Target, the DUF1844 domain-containing protein from Rhizobiaceae: MSEKPPLSDSEIYDALHNAWLMLASEAGATEFGNNTLKAARLSLFTLQMTLMMKMEGATDQMPSVPSPHSD

Starting antibody Fv, numbered sequentially along each chain: VH: QVQLVQSGAEVRKPGASTKVSCKASGYSFTILALHWVRQAPGQGLEWMGIITPPTGKATYAQKLQGRVTMTRDTSTSTVYMELSSLRSEDTAVYYCAREEYDEEDGLALLLYWGQGTLVTVSS VL: QSVLTQPSSVSGTPGQRVTISCSGSSSKFGSIDINWYQQLPGTAPKLLIYGNNKRPSGVPDRFSGSKSGTSASLAISGLQSEDEADYYCAAWDHRLNAYVFGGGTKLTVL

Modelled complex:
């Protein structure tokens, strides 16, 4: 049985990004499902950004998209 | 202000390679991912692949697998797309576009686009 | 065949409301949120609508989007000559591990 090494921070980032992409265009059948998907996507994004900031030592502002209500 | 600035137009012969760059600027560097999209003259948009600059991992459109390589240089905030074994049907404008997500719902979208790079393949 | 299908062209006159459709070939189309991109002649695509019906800052409210279980639609009210462009629906499709564009619709303002 081959031994799998522990994931690096870069590999964890890629796993989180892949997980986010799996949900990134998905809609739920119910209001509860949609709220769950929204929470999951936002959590996955936050974790990706936290890891990226640690890996780069960056103080960059997080990316954002203007909402329909913010003009 | 966020900008994606691409390298200039190129003319190549069939069988050669081309390497197009896309430099992010206008803020301290942070990129989720960058997509490459091309458009042959008079044709629609064709997705080529995605690269995650923090890790350098790339995924390519199945049609282009084996001919396309995407890389990045985090010190210059630049990603590269290299397409090899060029054919006349590879003549196109090549765009980079930055993956974004909306803060309200976390949905994926392509908000910032480079200006495009024309690559012409002719004998 | 394109995963996302659009008519090749639509036309309208100034002031009219026009719609551009986008349909998926998969039974899962109803669970996928659609983005719309506008491409003016000689320019890069510009995000017009995301998440089926949301507008980014700077996009006029005469552009709107909607989606039913079998079709997405981009609507342009108060049509203007500068709306003459190509329009693409698009989405990330995790089954294909790819960002997918529709074939594009050329809008002509008569």
């Amino acid at each position: 049985m081959s031994e799998k090494p522990p994931l690096s921070d870069s590999e964890i980032y890629d796993a989180l990004h892949n997980a986010w992409l799996m949900l990134a265009s998905e809609a739920g059948a119910t209001e509860f499902g949609n709220n769950t998907l929204k929470a999951a996507r936002l959590s996955l994004f936050t974790l990706q950004m936290t890891l990226m900031m640690k890996m780069e030592g960056a103080t960059d502002q997080m990316p954002s998209v203007p909402s329909p209500h913010s003009d | 202000q966020v900008q994606l600035v691409q390298s200039g137009a190129e003319v190549r012969k069939p069988g050669a390679s081309t390497k197009v760059s896309c430099k992010a600027s206008g803020y301290s560097f942070t990129i989720l991912a960058l997509h490459w999209v091309r458009q042959a003259p008079g044709q629609g948009l064709e997705w080529m692949g995605i690269i995650t600059p923090p890790t350098g991992k790339a995924t390519y459109a199945q049609k282009l697998q084996g001919r396309v390589t995407m890389t990045r240089d985090t010190s210059t905030s630049t990603v590269y797309m290299e397409l090899s074994s060029l054919r006349s049907e590879d003549t196109a404008v090549y765009y980079c576009a930055r993956e974004e997500y909306d803060e309200e719902d976390g949905l994926a979208l392509l908000l910032y686009w480079g200006q495009g790079t024309l690559v012409t393949v002719s004998s | 065949q394109s995963v996302l299908t659009q008519p090749s062209s639509v036309s309208g006159t100034p002031g009219q409301r026009v719609t551009i459709s986008c349909s998926g070939s998969s039974s899962k189309f109803g669970s996928i949120d659609i983005n719309w991109y506008q491409q003016l002649p000689g320019t890069a695509p510009k995000l017009l609508i995301y998440g089926n019906n949301k507008r980014p800052s700077g996009v006029p409210d005469r552009f709107s989007g909607s989606k039913s279980g079998t079709s997405a639609s981009l609507a342009i009210s108060g049509l203007q000559s500068e709306d003459e462009a190509d329009y693409y629906c698009a989405a990330w499709d995790h089954r294909l591990n790819a960002y997918v564009f529709g074939g594009g619709t050329k809008l002509t303002v008569l």

All structures and effects on binding described here are a prediction model's plausible estimates, and none was measured.

## Mutant 1: VH A108→L

VH A108, in CDR-H3, lay against target W20 and A24 and shared a backbone hydrogen bond with A24. The predicted effect of A108→L on binding was favorable, and the substitution was carried forward.

Leucine kept these contacts, and its larger nonpolar side chain probably covered the tryptophan and alanine more fully. The pose also shifted, bringing VH E103 against target S67 and VH L109 and L111 against target P68, while VL H94 lost its packing with target E26.

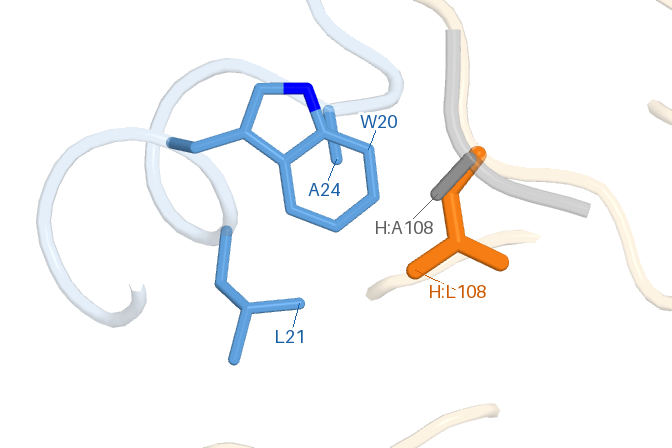
VH A108→L beside target W20, L21 and A24, with the old side chain gray, the new one orange and target residues blue. Each close-up shows one of several predicted models, with close polar atoms joined by dashes; the description keeps to bonds found in a majority of the models.

## Mutant 2: VH L32→Q + L108→V

VH L32, in CDR-H1, touched target F45 and P66, and VH L108 covered target W20 and A24. In the model, L32→Q + L108→V appeared to impair binding severely.

The binder could not be placed with confidence, so there were no new contacts to interpret. A polar amide beside F45 and a shorter side chain beside W20 may each have weakened hydrophobic packing.

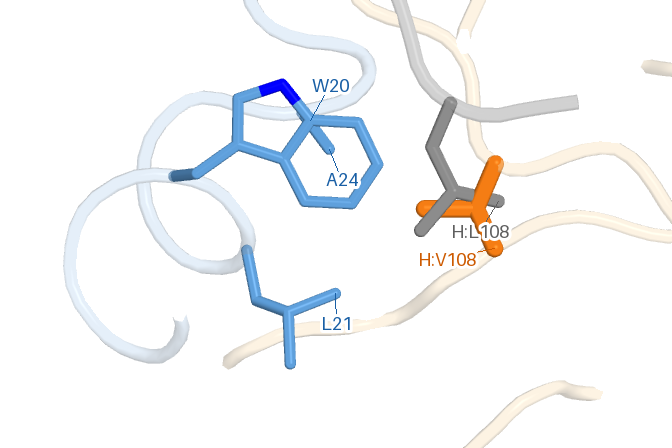
VH L108→V with target W20, L21 and A24.

## Mutant 3: VH L32→F + E103→P

VH L32 rested on target F45 and P66, while VH E103, in CDR-H3, met target S67. The L32→F + E103→P mutant was expected to bind far more weakly than the best design so far.

Phenylalanine retained only P66, and proline lay against F45. Despite some gains elsewhere, VH E99 lost its packing with target H17 and W20, and VH Y101 left target L42. The bulkier ring or proline's restricted backbone may have unsettled the seating of CDR-H3.

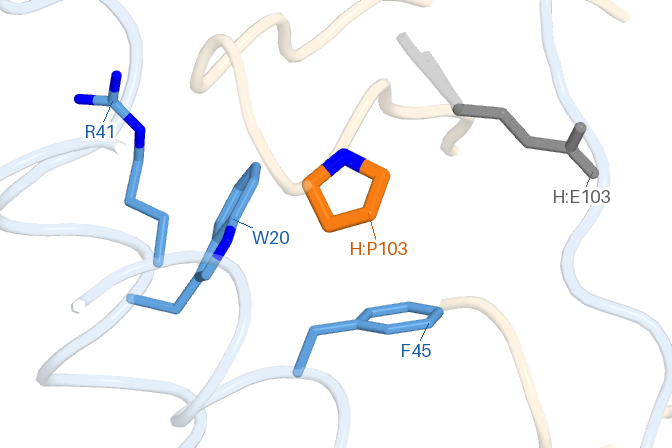
VH E103→P with target W20, R41 and F45, the old binder overlaid on the new pose.

## Mutant 4: VH D105→Y + G106→R

In CDR-H3, VH D105 formed a salt bridge with target K38 and a backbone hydrogen bond to target R41, and the VH G106 backbone bonded to target W20. Following D105→Y + G106→R, the binder was predicted to hold the target much less tightly.

Tyrosine reached target R41, L42 and F45 and bonded to W20 through its backbone, but the salt bridge was gone. The new arginine sat close to the likewise positive R41. Swapping a negative charge for a positive one beside this basic patch probably hurt, as may the loss of glycine's flexibility. VH E99 again lost its packing with target H17 and W20.

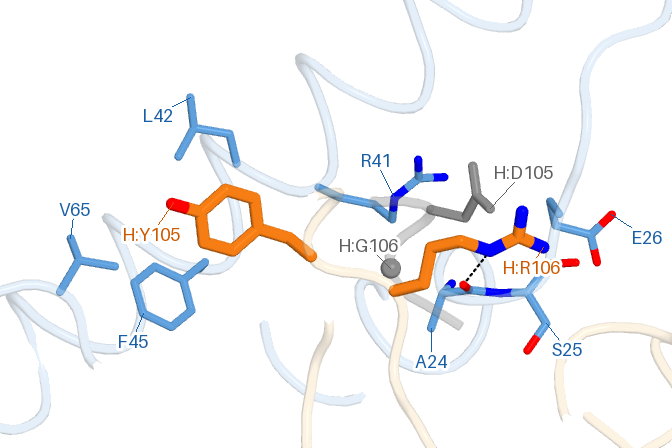
VH D105→Y + G106→R near target R41, L42 and F45, the old binder overlaid on the new pose.

## Mutant 5: VH L107→Q + VL H94→G

VH L107 leaned on target R41, and VL H94, in CDR-L3, on target M22. With L107→Q + H94→G, computed affinity fell sharply relative to the best design so far.

Glutamine only grazed target A24 and R41, while glycine gave up M22 and made a backbone hydrogen bond to target S25. The shifted pose gained a salt bridge from VL K28 to target E26, but lost the one from VH D105 to target K38 and the backbone bond from VH L108 to target A24. Reduced packing at either position may have let the binder slip.

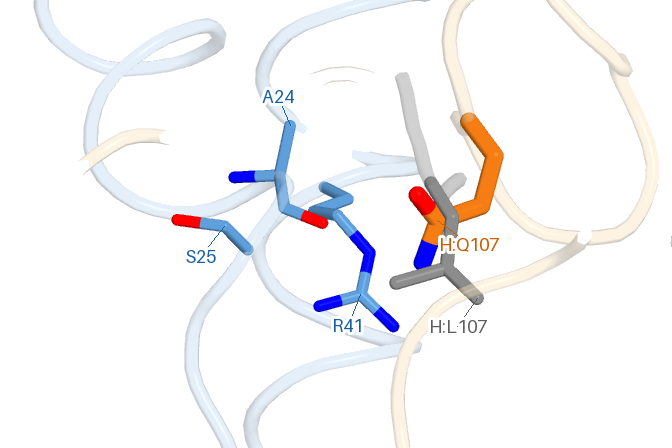
VH L107→Q with target A24, S25 and R41.

## Mutant 6: VH I31→R + Y101→Q

VH I31, in CDR-H1, touched target M49 and bonded through its backbone to target Y13. VH Y101, in CDR-H3, lay among target W20, L42, F45 and V65. Once I31→R + Y101→Q was made, the binder was predicted to bind better, and both substitutions were kept.

Arginine lay along target M49 and M52 and formed a salt bridge with target E56, which also gained a hydrogen bond from VH S28. Glutamine retained W20 and F45 and hydrogen-bonded to target Q48. These polar contacts may have outweighed the loss of CDR-H3 packing against target S67 and P68, though neither substitution was tried alone.

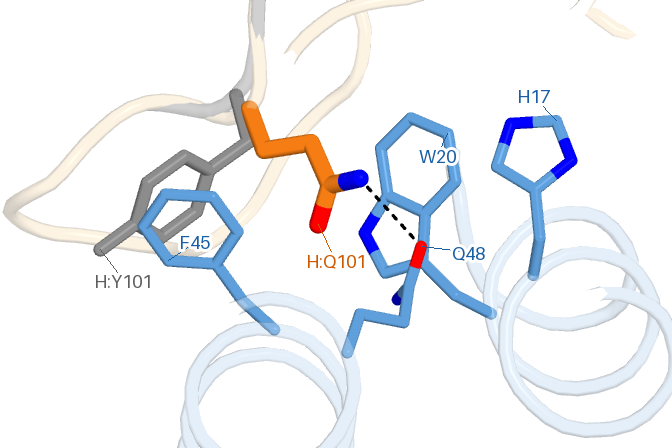
VH Y101→Q with target H17, W20, F45 and Q48, the old binder overlaid on the new pose.

## Mutant 7: VH R31→S + K57→S

VH R31 contacted target M49, M52 and E56, and VH K57, in CDR-H2, rested against target D14. The predicted effect of R31→S + K57→S was roughly neutral, and the pair was not adopted.

VH S31 kept only M52, while VH S57 hydrogen-bonded to D14. Either the salt bridge to E56 contributed little or the new bond made up for it.

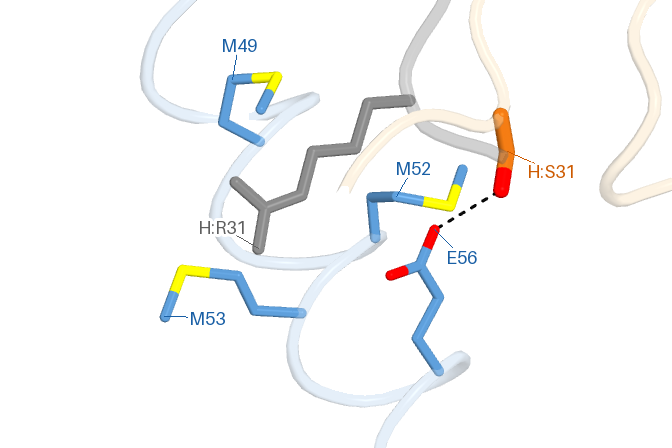
VH R31→S with target M49, M52, M53 and E56.

## Mutant 8: VH E99→W + D102→K

In CDR-H3, VH E99 hydrogen-bonded to target H17 and lay against target W20, whereas VH D102 only brushed target L42. E99→W + D102→K appeared to weaken modelled binding greatly.

No reliable pose emerged. Tryptophan cannot accept a hydrogen bond as glutamate does and may have been too large here, although the charge reversal at VH 102 could also have contributed.

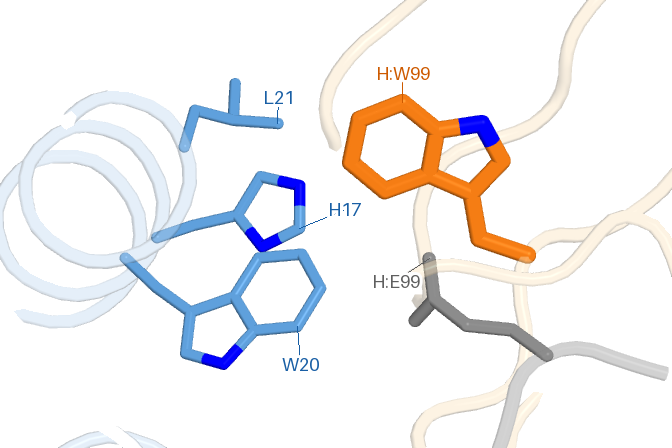
VH E99→W with target H17, W20 and L21.

## Mutant 9: VL W92→Q

VL W92, in CDR-L3, covered target L21 and hydrogen-bonded to its backbone, while its own backbone bonded to target S25. The W92→Q mutant was expected to show much weaker binding than the best design so far.

The model found no dependable placement. Because this substitution came alone, the loss could be traced to VL 92. Glutamine can also donate a hydrogen bond, so what it lacked was probably the broad, rigid indole that combined that bond with hydrophobic packing.

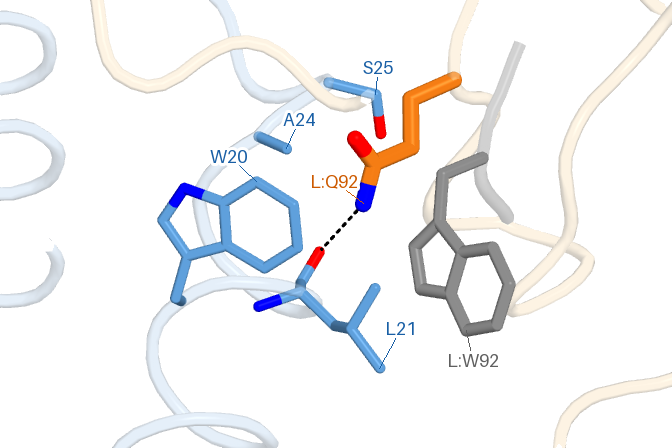
VL W92→Q with target W20, L21, A24 and S25.

## Mutant 10: VH T30→F + E104→M

VH T30, in CDR-H1, hydrogen-bonded to target E56, and VH E104, in CDR-H3, skimmed target K38 and L42. Following T30→F + E104→M, the binder was predicted to bind less tightly.

Phenylalanine scarcely reached target M52, and methionine hardly met K38. The pose shifted, adding CDR-H2 contacts with target S10 and D14, but the VH D105 salt bridge broke, VH E99 lost its packing with target W20 and VH P54 left target M52. Polar interactions had apparently been traded for hydrophobic groups with little to lie against.

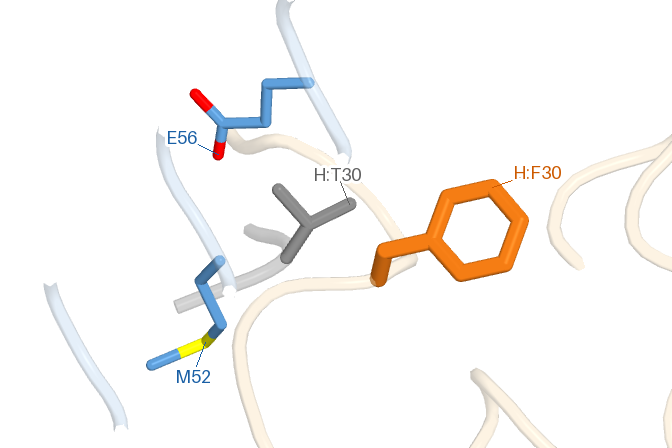
VH T30→F with target M52 and E56.

## Mutant 11: VH E99→W + E100→V

VH E99 engaged target H17 and W20, while its neighbor VH E100 had only marginal contact with W20. For E99→W + E100→V, predicted affinity dropped far below that of the best design so far.

Again the pose was too uncertain to read. E99→W had now fared badly with two different partners, making it the likely cause, although both partners also removed an acidic side chain.

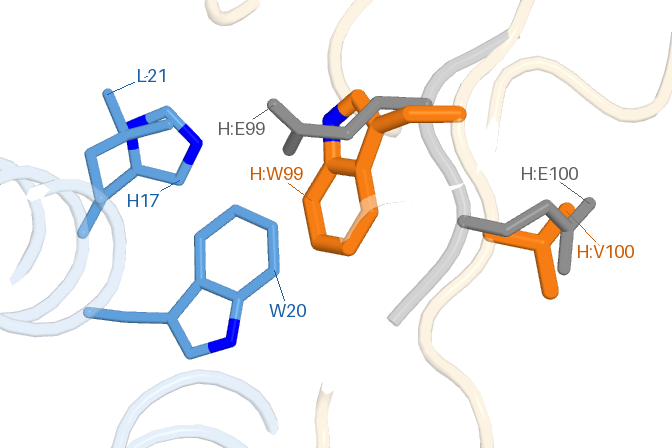
VH E99→W + E100→V with target H17, W20 and L21, the mutant overlaid on the earlier design's pose.

## Mutant 12: VH T55→K + VL S31→A

VH T55, in CDR-H2, touched target S10 and D14 and hydrogen-bonded to the latter. VL S31, in CDR-L1, shared a backbone hydrogen bond with target A27. With T55→K + S31→A in place, the binder was predicted to bind about equally well, and neither was retained.

Lysine kept only S10, but new packing of VH P53 against target Y13 and M52, and VH P54 against S10, may have compensated. Alanine preserved the bond to A27, which needed no side-chain hydroxyl.

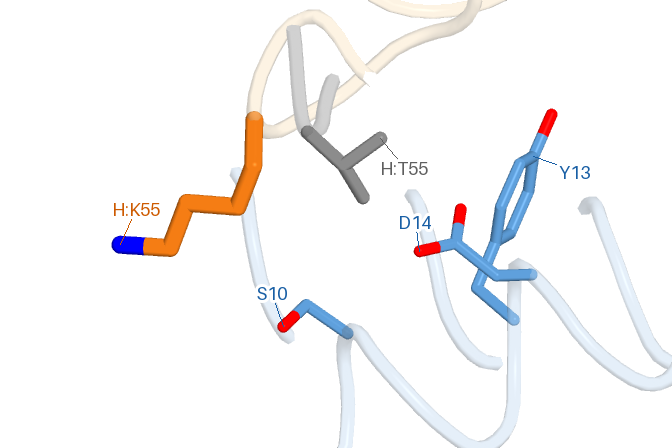
VH T55→K with target S10, Y13 and D14.

## Mutant 13: VH T52→N

VH T52, in CDR-H2, sat against target H17. The computed effect of T52→N on binding was negligible, so threonine stayed.

Asparagine touched target Y13 and H17 and hydrogen-bonded to target D14 and H17. These richer contacts did not explain the flat result; perhaps the bonds only repaid the cost of stripping water from the polar groups.

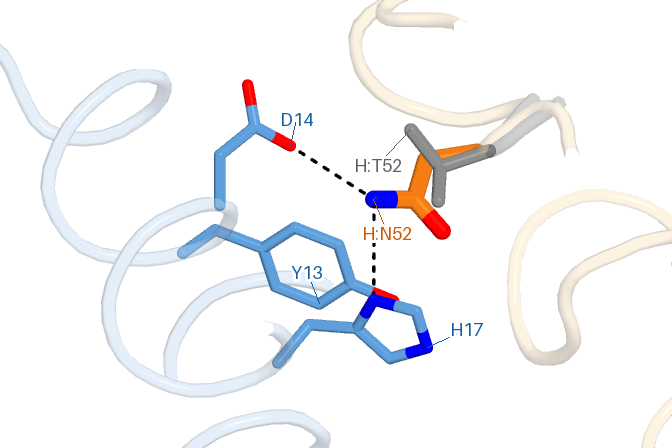
VH T52→N with target Y13, D14 and H17.

## Mutant 14: VH P54→L + VL D33→Y

VH P54, in CDR-H2, contacted target Y13 and M52, and VL D33, in CDR-L1, shared a backbone hydrogen bond with target S25. P54→L + D33→Y appeared to improve predicted binding, and both were carried forward.

Leucine kept proline's partners and extended to target M55 and E56. Tyrosine preserved the backbone bond, spread across target S25, E26 and A27, and hydrogen-bonded to target N34. As the pose shifted, VH S28 and R31 lost their polar links to E56, and VH T52 left target H17. Broader packing at one or both sites probably outweighed these losses.

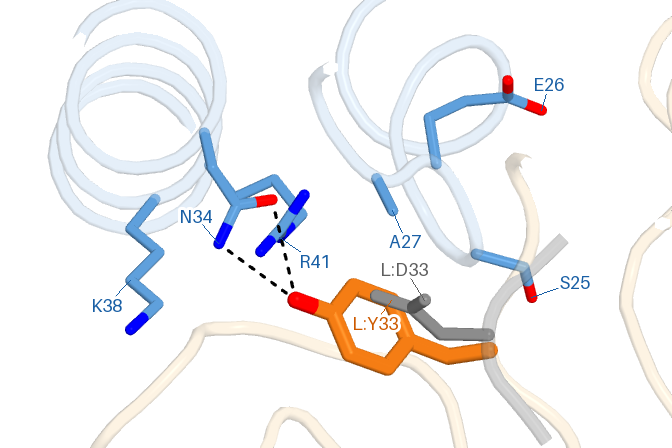
VL D33→Y near target S25, E26, A27 and N34.

## Mutant 15: VL S57→N

VL S57, in CDR-L2, made only glancing contact with target H69 and S70. The S57→N mutant was expected to bind on par with the best design so far and was not kept.

Asparagine found no consistent partner, suggesting that this peripheral position contributed little.

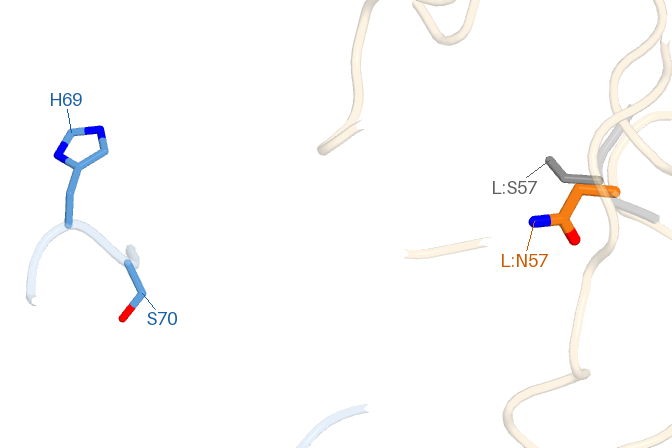
VL S57→N with target H69 and S70.

## Mutant 16: VH Y112→H + VL S31→H

VH Y112, at the end of CDR-H3, just reached target S70, and VL S31 bonded backbone to backbone with target A27. Following Y112→H + S31→H, the binder was predicted to bind about as tightly as the best design so far, which stayed unchanged.

VH H112 had no stable target contact. VL H31 kept the backbone bond and added contact with target A29. As with alanine earlier, the main chain seemed to matter most at VL 31.

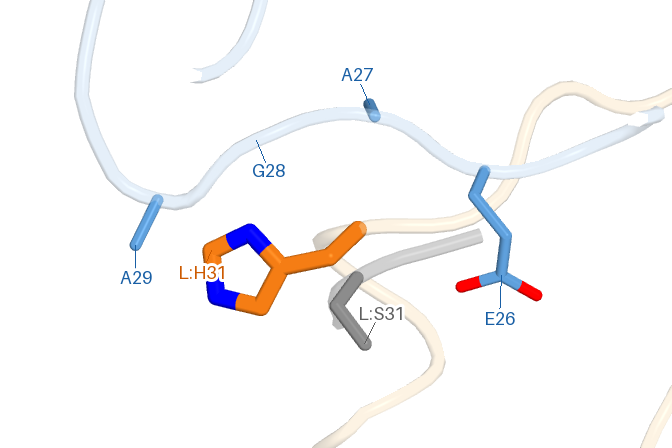
VL S31→H with target E26, A27, G28 and A29.

## The resulting design

Mutant 14 was the best overall, carrying VH I31→R + P54→L + Y101→Q + A108→L and VL D33→Y. It was predicted to bind far better than the starting design, with a confidently modelled interface.

Final sequence: VH: QVQLVQSGAEVRKPGASTKVSCKASGYSFTRLALHWVRQAPGQGLEWMGIITPLTGKATYAQKLQGRVTMTRDTSTSTVYMELSSLRSEDTAVYYCAREEQDEEDGLLLLLYWGQGTLVTVSS VL: QSVLTQPSSVSGTPGQRVTISCSGSSSKFGSIYINWYQQLPGTAPKLLIYGNNKRPSGVPDRFSGSKSGTSASLAISGLQSEDEADYYCAAWDHRLNAYVFGGGTKLTVL

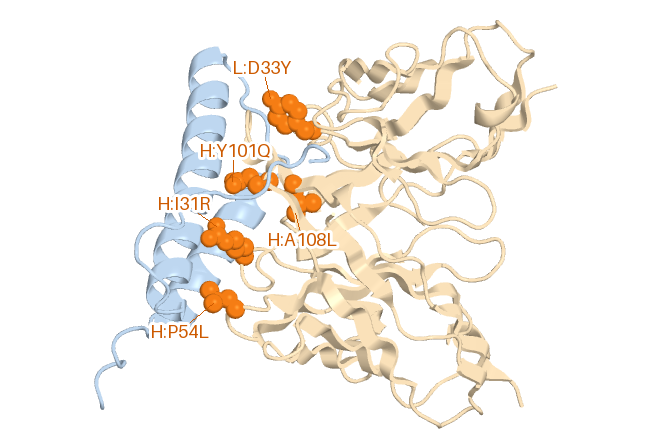
The whole final complex, with the target pale blue, the binder pale orange and side chains that differ from the start as orange spheres.

## What the predictions favored

The interface centered on the target helix bearing H17, W20, L21 and A24. Here the predictions favored a hydrogen-bond-accepting glutamate at VH 99, leucine over alanine at VH 108, and tryptophan at VL 92, the last two supported by single substitutions. Paired substitutions suggested keeping an acidic VH D105 for target K38, a flexible VH G106, and leucines at VH 107 and VH 32 for target R41 and F45.

Around this core, the favored design had leucine at VH 54 against target Y13, M52 and M55, and tyrosine at VL 33 over the target's S25–A27 loop. It also had long polar side chains able to pack, VH R31 against target M52 and VH Q101 against target W20 and F45. Their hydrogen bonds went to the backbones of target S64 and R41, respectively, in the final model, so their earlier polar partners seemed dispensable. These four residues earned credit only as pairs. The substitutions tried at VH 52, 55, 57 and 112 and VL 31 and 57 made little predicted difference.

The predictions argued against losing the indole at VL 92 and, less directly, against bulk at VH 99, positive charge beside target K38 and R41, replacing the packing leucines, or trading the hydrogen bond between VH T30 and target E56 for a hydrophobic group with nothing to cover.